The target is an IclR-ED domain-containing protein from Rhodobacterales, possibly a single domain of it.

Target sequence: MQSTLGKRNPLHSTSLGKALLAFRDDDEIRERLSKMEMKKLAPRTITDPDELFAQLMQARAQGYAEEIEESEAGLRCMAVPVLDHAGKSVAAISIAFPLIRFDETRKPEYVRLLTAAGRAASTALGYG

Starting nanobody binder, numbered sequentially along the chain: QVQLQESGGGLVQAGGSLRLSCAASGSTDDIGWTGWYRQAPGKEREFVAGINWTGFKDYADSVKGRFTISRDNAKNTVYLQMNSLKPEDTAVYYCAVILTDGAGEPPRSPSAYSYWGQGTQVTVSS

Predicted starting complex, target first:
């Protein structure tokens, strides 16, 4: 699973791509952003590399990534990294929601469940 | 439920070093952030450093370059290595955790923390 995730997915517009990027070194992130074609795919797609970098820093601090209508209209996603023994993101786990079904009052629960899955997968890879 | 036990405090001369430990027990898989706070006599409790479940670290400006936070997940222990200690670092140091269902809360907000240790005294003499 881990070997094919993110290879074809746009890294700038999916929560999975953001989770893969946000937990890499700043120099690697900036190098990737400098080479990235950030096509507008949906109403809220981020196309400015400085804006994306700021959002990745927020994802790093909060421990998960999210996107709202950036990859597809009407779609909202959240993702967490899967970390290897060295603490590098090598995969990500995501949940997608139809936008109209996303319940903001349950967001802390969604974060907890997603984080538990990412932590368990990371532990299985020797993280910690 | 998470229980936290600090250790490693003591008396040290200015310029010296101490390493604090925060051992966690209970539902440790639910920990999103572990933070260190300190409270000097007559002052408000202030953020020192924090580390989240992904290993991201945050430091107060007053300790950057002198203090290092780290984690040993196998031992459920977070460490604060304190170098180049100054008399103004004298305080009771507390560790605390934010659970993963509060993971979006800033690590510098004490109200986000659900569990606190009882504290360990650090005294830096001149």
């Amino acid at each position: 699973m881990q070997s094919t995730l993110g290879k074809r997915n746009p890294l700038h517009s999916t929560s999975l791509g953001k989770a893969l990027l946000a937990f890499r070194d700043d120099d690697e992130i900036r190098e990737r952003l400098s080479k990235m074609e950030m096509k507008k795919l949906a109403p809220r797609t981020i196309t400015d590399p400085d804006e994306l970098f700021a959002q990745l820093m927020q994802a790093r601090a909060q421990g998960y990534a999210e996107e709202i209508e950036e990859s597809e209209a009407g779609l909202r996603c959240m993702a967490v990294p899967v970390l290897d023994h060295a603490g590098k993101s090598v995969a990500a786990i995501s949940i997608a929601f139809p936008l109209i079904r996303f319940d903001e009052t349950r967001k802390p629960e969604y974060v907890r469940l997603l984080t538990a899955a990412g932590r368990a997968a990371s532990t299985a890879l020797g993280y910690g | 439920q998470v229980q936290l036990q600090e250790s490693g405090g003591g008396l040290v001369q200015a310029g010296g070093s101490l390493r604090l430990s925060c051992a966690a027990s209970g539902s440790t898989d639910d920990i999103g952030w572990t933070g260190w706070y300190r409270q000097a006599p007559g002052k408000e409790r202030e953020f020192v450093a924090g580390i989240n479940w992904t290993g991201f670290k945050d430091y107060a400006d007053s300790v950057k370059g002198r203090f290092t936070i780290s984690r040993d997940n196998a031992k459920n222990t977070v460490y604060l290595q304190m170098n180049s200690l100054k008399p103004e670092d004298t305080a009771v140091y507390y560790c605390a955790v934010i659970l993963t269902d509060g993971a979006g809360e800033p690590p510098r907000s004490p109200s986000a923390y659900s569990y606190w240790g009882q504290g360990t005294q650090v005294t830096v003499s001149s």

Every structure and outcome here is a computed prediction, not a laboratory measurement.

Q: In predicted binding, is the variant with binder edits Phe56 to Tyr and Asp101 to Ser an improvement or a regression?

A: An improvement, and it becomes the baseline. In CDR2, Tyr56 rests against target Arg60 and Ala61 as Phe did. In CDR3, Ser101 keeps Asp's contact with target Pro108 but leaves Arg112. These contacts don't explain the gain, and neither edit can be credited alone.

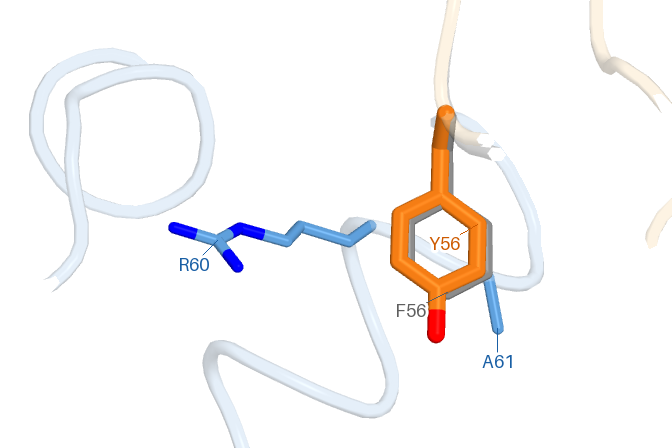
Phe56 to Tyr beside target Arg60 and Ala61, with the old side chain gray, the new one orange and target residues blue. These views use one predicted model apiece and draw its polar contacts as dashes; some don't hold up in repeat predictions, and the text doesn't count them.

Q: Does Lys57 to Thr compromise recognition of the target?

A: No, predicted recognition is about the same, so Lys stays. Neither side chain makes lasting contact with the target from this CDR2 position.

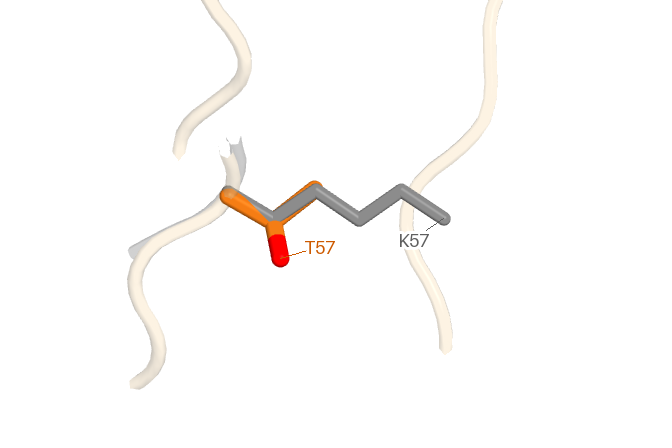
Lys57 to Thr, with no target residue close enough to draw.

Q: Say we engineer Asp29 to Tyr into the binder. Gain, loss, or no real change?

A: No real change in predicted binding, and the baseline stands. This CDR1 residue keeps its backbone hydrogen bond to target Arg119, while Tyr adds contact with target Ala120 and a hydrogen bond to Thr123. Binder Asp30 and Ala103 also settle against target Arg112 and Tyr64, respectively. Extra contacts need not bring a benefit.

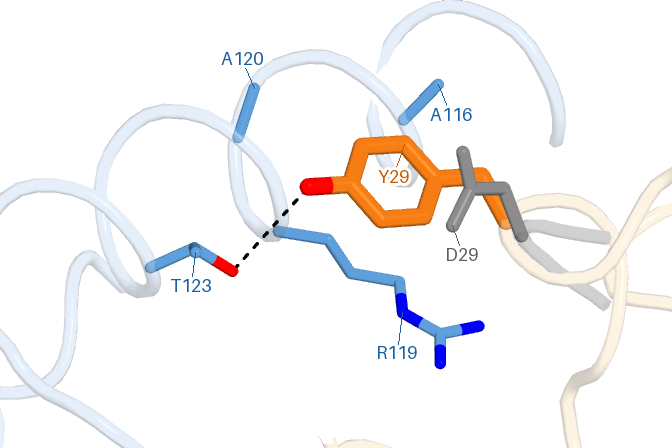
Asp29 to Tyr near target Ala116, Arg119, Ala120 and Thr123.

Q: Can you tell me whether Asp29 to Ser improves or worsens binding?

A: Neither; the prediction looks neutral, and Asp stays. Asp, Tyr and Ser all hold target Arg119 through the backbone, which probably explains why the side chain matters so little.

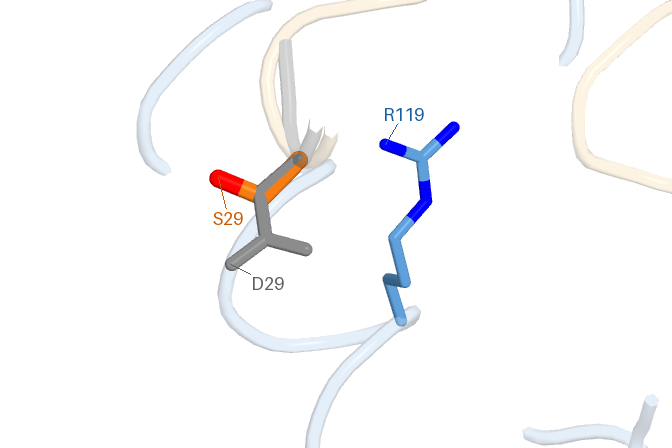
Asp29 to Ser beside target Arg119.

Q: Is the Asn52 to Phe variant an improvement or a regression over the baseline?

A: A large predicted regression, so it is dropped. Asn52 in CDR2 hydrogen-bonds to the backbone of target Arg60; with Phe, the binder cannot be placed reliably. A bulky ring with no hydrogen-bonding group probably suits this polar spot poorly.

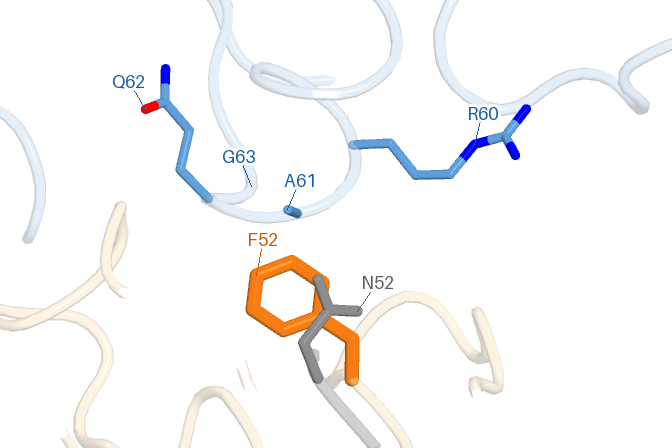
Asn52 to Phe near target Arg60, Ala61, Gln62 and Gly63.

Q: Does Asp30 to Pro compromise recognition?

A: Yes, predicted recognition suffers badly, and Asp stays. Asp30 in CDR1 only grazes target Arg112 and Arg119. Pro presses against Arg119, and binder Pro106 reaches target Ala61, but binder Asp29 loses its bond to Arg119 and binder Trp33 loses its hydrogen bond and packing with Ala61. Proline's constrained backbone may distort the loop.

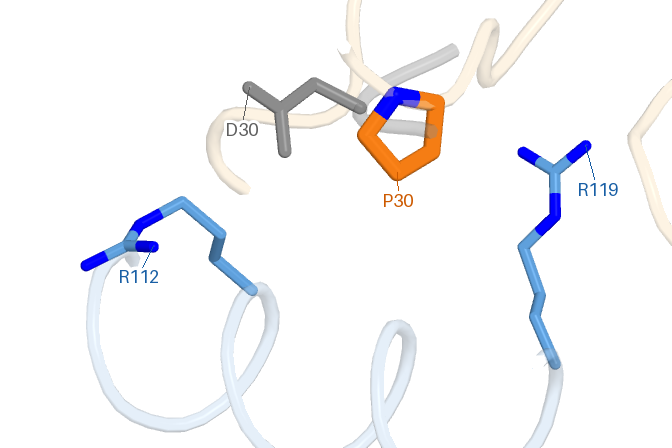
Asp30 to Pro near target Arg112 and Arg119.

Q: Suppose the binder carries Asn52 to Gln. Gain, loss, or no real change?

A: No real change is predicted, so Asn remains. Gln keeps an amide and bonds to the backbone of both target Arg60 and Ala61, while binder Ala103 meets target Tyr64. Perhaps offsetting this, binder Trp53 loses a hydrogen bond to target Gly63, and binder Tyr56 leaves Ala61.

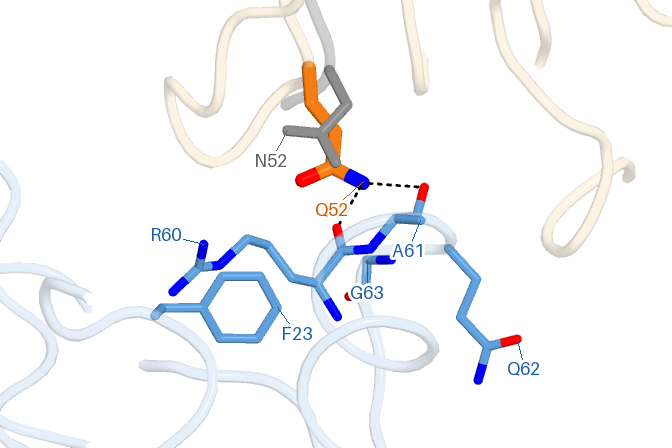
Asn52 to Gln near target Phe23 and Arg60 through Gly63.

Q: Does Pro107 to Tyr improve or worsen binding?

A: It improves predicted binding and joins the baseline. Neither residue touches the target consistently. Elsewhere, binder Ala103 gains contact with target Tyr64, and binder Trp33 lets go of target Ala61. Removing proline may let CDR3 settle differently, but the contacts alone don't explain the result.

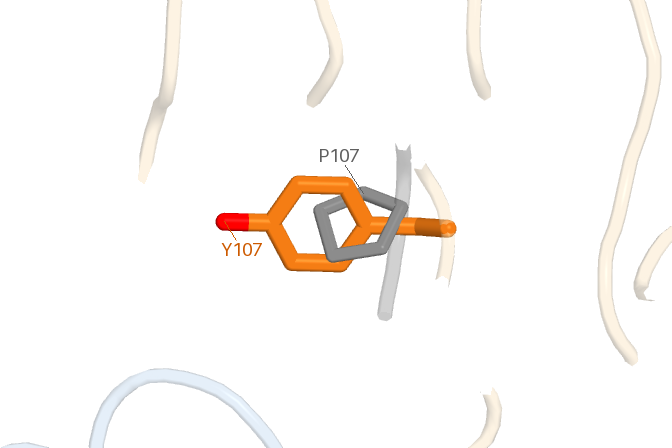
Pro107 to Tyr, with no target residue within drawing range.

Q: For binding, is the Thr100 to Val variant an improvement or a regression?

A: A predicted regression, so Thr stays. Thr100 in CDR3 lies against target Thr115; Val keeps that contact and adds target Arg112. The two side chains are similar in shape, so the hydroxyl may be useful in these polar surroundings, although it shows no hydrogen bond to the target.

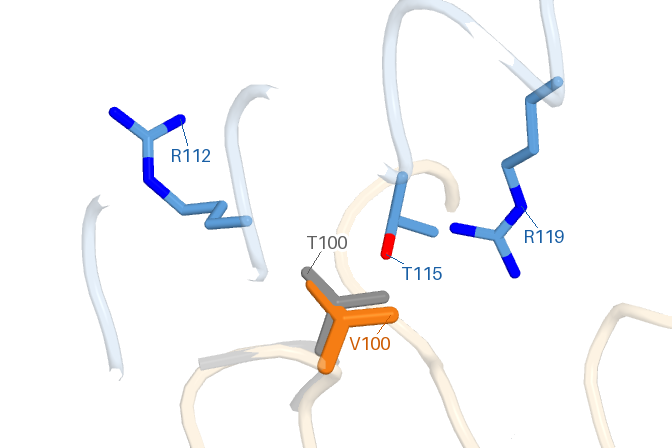
Thr100 to Val near target Arg112, Thr115 and Arg119.

Q: Do Gly32 to Val and Ser101 to Phe together compromise recognition?

A: Yes, severely in the prediction, and both are discarded. Gly32 in CDR1 only brushes target Arg119, whereas Val meets target Thr115, which binder Thr100 now leaves. Phe101 trades Ser's packing on target Pro108 for glancing contact with it and Gln62, and binder Ala103 loses target Tyr64. Added bulk may displace CDR3, but this variant cannot separate the edits.

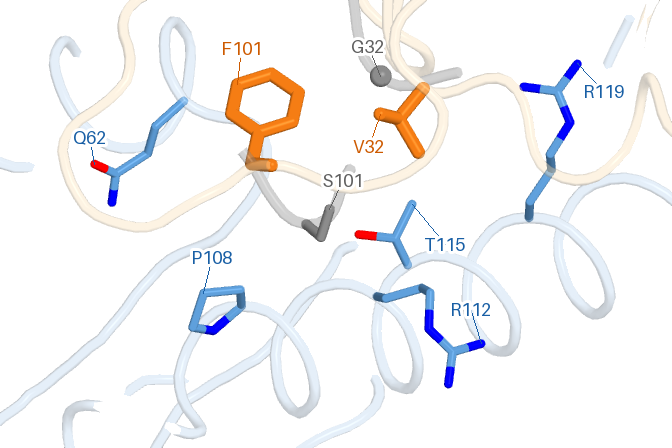
Ser101 to Phe and Gly32 to Val near target Gln62, Pro108, Arg112, Thr115 and Arg119.

Q: Say we put Asp30 to Gly into the binder. Gain, loss, or no real change?

A: A predicted loss, and Asp is kept. In the current baseline, Asp30 forms a salt bridge with target Arg112; Gly merely skims that helix. Binder Thr28 gains a backbone bond to target Arg119, but binder Gly55 loses its bond to target Tyr127. Binder Thr100 shifts from target Thr115 to Pro108, which binder Ser101 leaves. Gly and Pro both remove the charge and alter backbone flexibility, and either effect could matter.

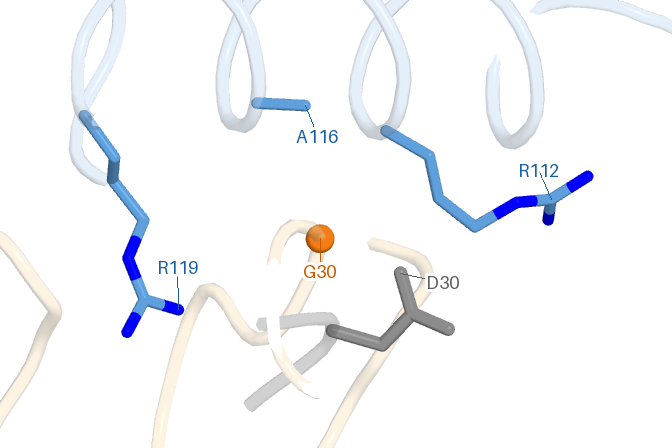
Asp30 to Gly near target Arg112, Ala116 and Arg119.

Q: Can you tell me whether Ile31 to Asn with Ser101 to Thr improves or worsens binding?

A: The pair greatly worsens predicted binding and is dropped. Asn31 in CDR1 preserves Ile's backbone bond to target Arg119. Thr101 leaves target Pro108 and only brushes Gln62, Tyr64 and Val111. Binder Trp33 regains its bond to target Ala61, while binder Ala103 loses Tyr64. Either losing a hydrophobic side chain at 31 or adding a branch at 101 could be responsible.

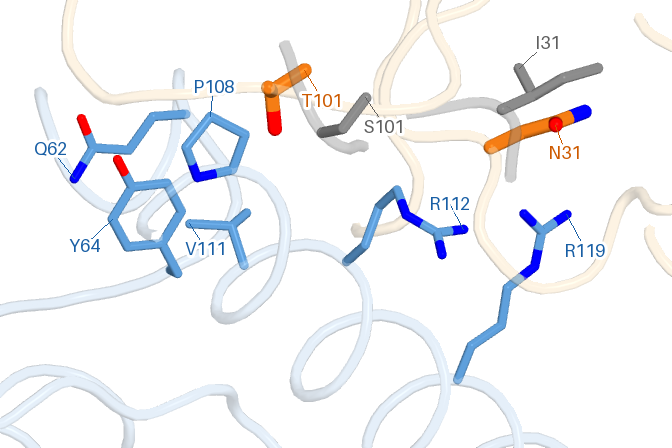
Ser101 to Thr and Ile31 to Asn near target Gln62, Tyr64, Pro108, Val111, Arg112 and Arg119.

Q: Is the Ala103 to Leu variant an improvement or a regression over the baseline?

A: A predicted improvement, carried into the baseline. Ala103 in CDR3 reaches target Tyr64, while Leu spans both Tyr64 and Val111. The longer nonpolar side chain probably covers this hydrophobic patch more fully.

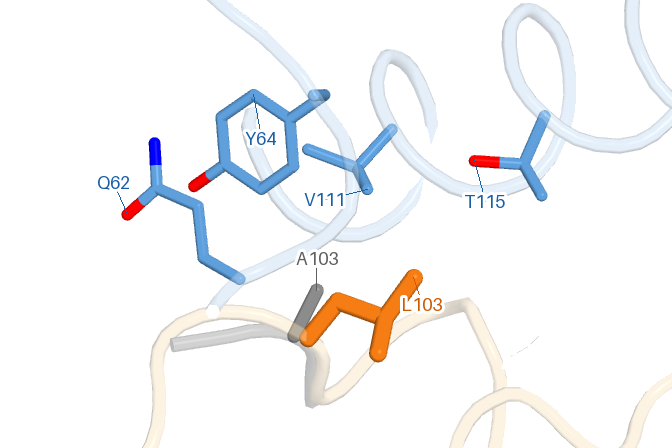
Ala103 to Leu near target Gln62, Tyr64, Val111 and Thr115.

Q: Do Thr54 to Leu and Tyr56 to Gln compromise recognition?

A: Yes, predicted recognition weakens, and neither is kept. Leu54 in CDR2 retains Thr's contact with target Phe23 and backbone bond to Tyr127, adding Gly63, Pro81 and Leu83. Gln56 gives up target Ala61 but touches Phe23 and hydrogen-bonds to Arg60. Meanwhile, binder Trp53 loses Pro81 and its bond to Tyr127. Leu may crowd Trp53, or the ring at 56 may be missed.

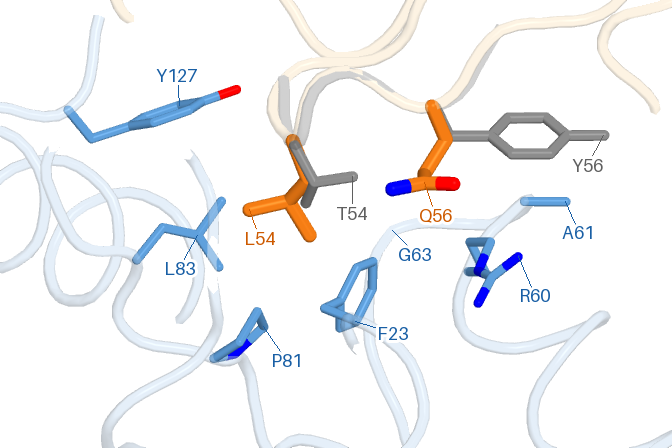
Thr54 to Leu and Tyr56 to Gln near target Phe23, Arg60, Ala61, Gly63, Pro81, Leu83 and Tyr127.

Q: Suppose we make the edit Gly32 to Trp. Gain, loss, or no real change?

A: A large predicted loss, so Gly stays. Where Gly sits lightly against target Arg119, Trp leans on target Gln62, and binder Ser101 comes off target Pro108. As with the variant containing Val32, this suggests little room for a side chain, or a backbone shape that needs glycine.

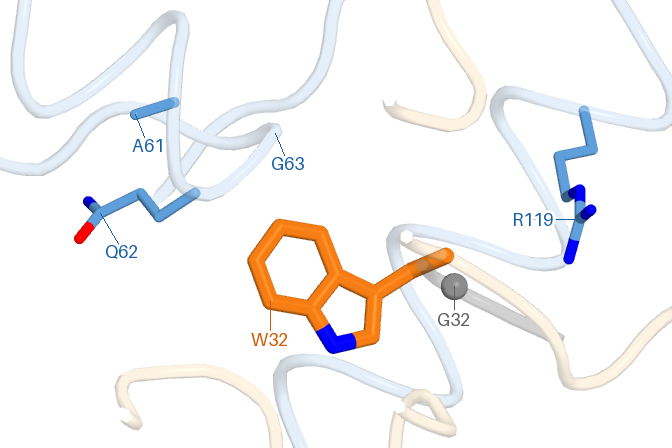
Gly32 to Trp near target Ala61, Gln62, Gly63 and Arg119.

Q: Does Leu103 to Glu improve or worsen binding?

A: It sharply worsens predicted binding, and Leu remains. Leu's packing against target Tyr64 and Val111 vanishes, and Glu finds no stable partner. Burying a carboxylate against nonpolar surface is costly, which would explain why even Ala manages a contact here and Glu does not.

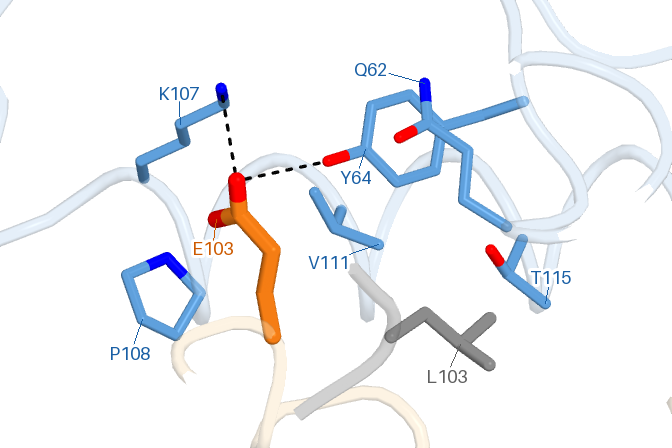
Leu103 to Glu near target Gln62, Tyr64, Lys107, Pro108, Val111 and Thr115.

Q: On its own, is Ser101 to Phe an improvement or a regression?

A: A predicted regression, so Ser is retained. Phe keeps target Pro108 and adds Arg112, much as the original Asp did. The position seems to prefer a small side chain. The drop is milder than when Phe came with Val32, hinting that Val added harm, though the baselines differ.

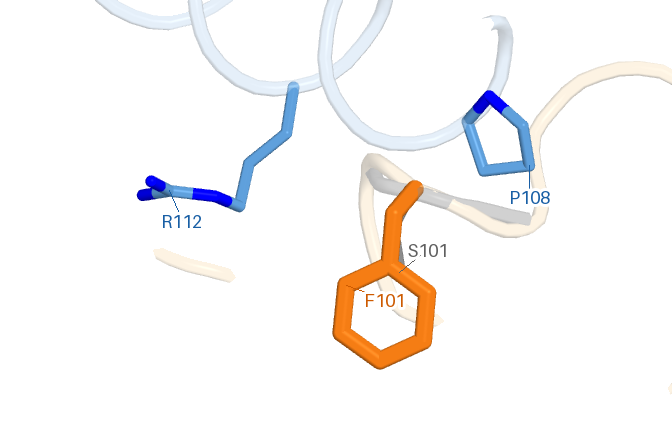
Ser101 to Phe beside target Pro108 and Arg112.

Q: Does Trp53 to Thr compromise recognition?

A: Yes, predicted recognition falls steeply, and Trp stays. From CDR2, Trp53 packs against target Val80 and Pro81 on a strand and Thr115, Gly118 and Arg119 on a helix. It also hydrogen-bonds to the backbone of target Gly63 and, through its own backbone, to Tyr127. With Thr, no dependable binding arrangement emerges, probably because it is too small to fill this pocket.

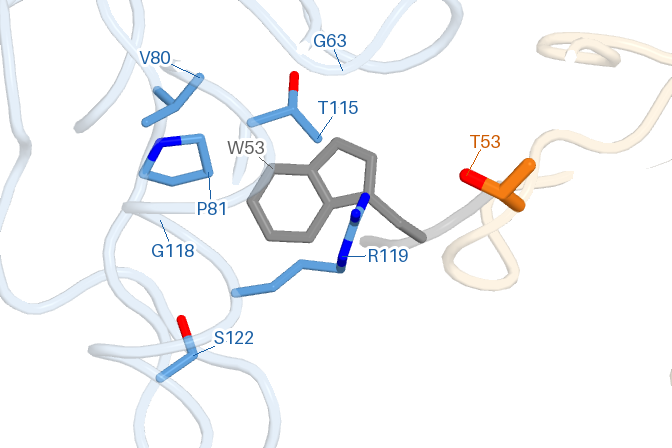
Trp53 to Thr near target Gly63, Val80, Pro81, Thr115, Gly118, Arg119 and Ser122.

The best design carries Phe56 to Tyr, Asp101 to Ser, Ala103 to Leu and Pro107 to Tyr. Its interface is modelled with confidence, and its predicted binding is far better than the starting nanobody's.

Final sequence: QVQLQESGGGLVQAGGSLRLSCAASGSTDDIGWTGWYRQAPGKEREFVAGINWTGYKDYADSVKGRFTISRDNAKNTVYLQMNSLKPEDTAVYYCAVILTSGLGEPYRSPSAYSYWGQGTQVTVSS

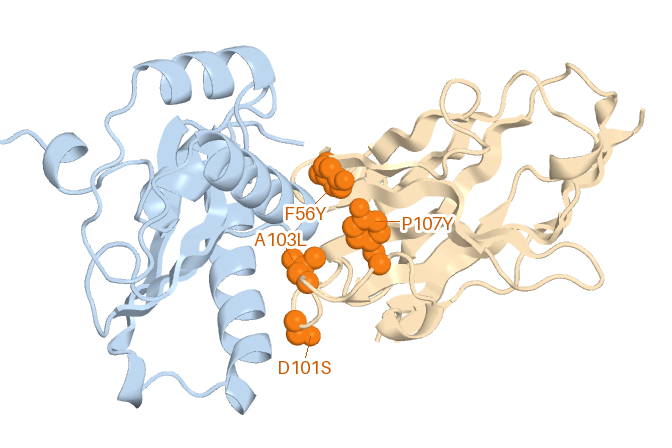
The final complex, with the target pale blue, the binder pale orange and side chains that differ from the start as orange spheres.

For this target, the predictions favor a binder with Trp53 in the pocket between target Val80, Pro81 and the helix bearing Thr115 and Arg119. Around it, they favor an amide at binder position 52 for the backbone near target Arg60, and keeping Thr54 against target Phe23 and an aromatic at 56 against Arg60 and Ala61, though those two are only replaced together. Target Tyr127 is held by the backbone of binder residues 53 to 55 and by framework Arg71, and target Arg119 by the backbone of binder residues 29 and 31.

In CDR3, the predictions favor hydrophobic Leu103 on target Tyr64 and Val111, small Ser101 by target Pro108, polar Thr100 by target Thr115, and Tyr over Pro at 107, away from the target. Binder positions 29 and 57 tolerate the edits tried. The predictions argue against shrinking Trp53, replacing Asp30 with Pro or Gly, adding bulk at 32, putting Phe at 52 or 101, and placing a negative charge at 103.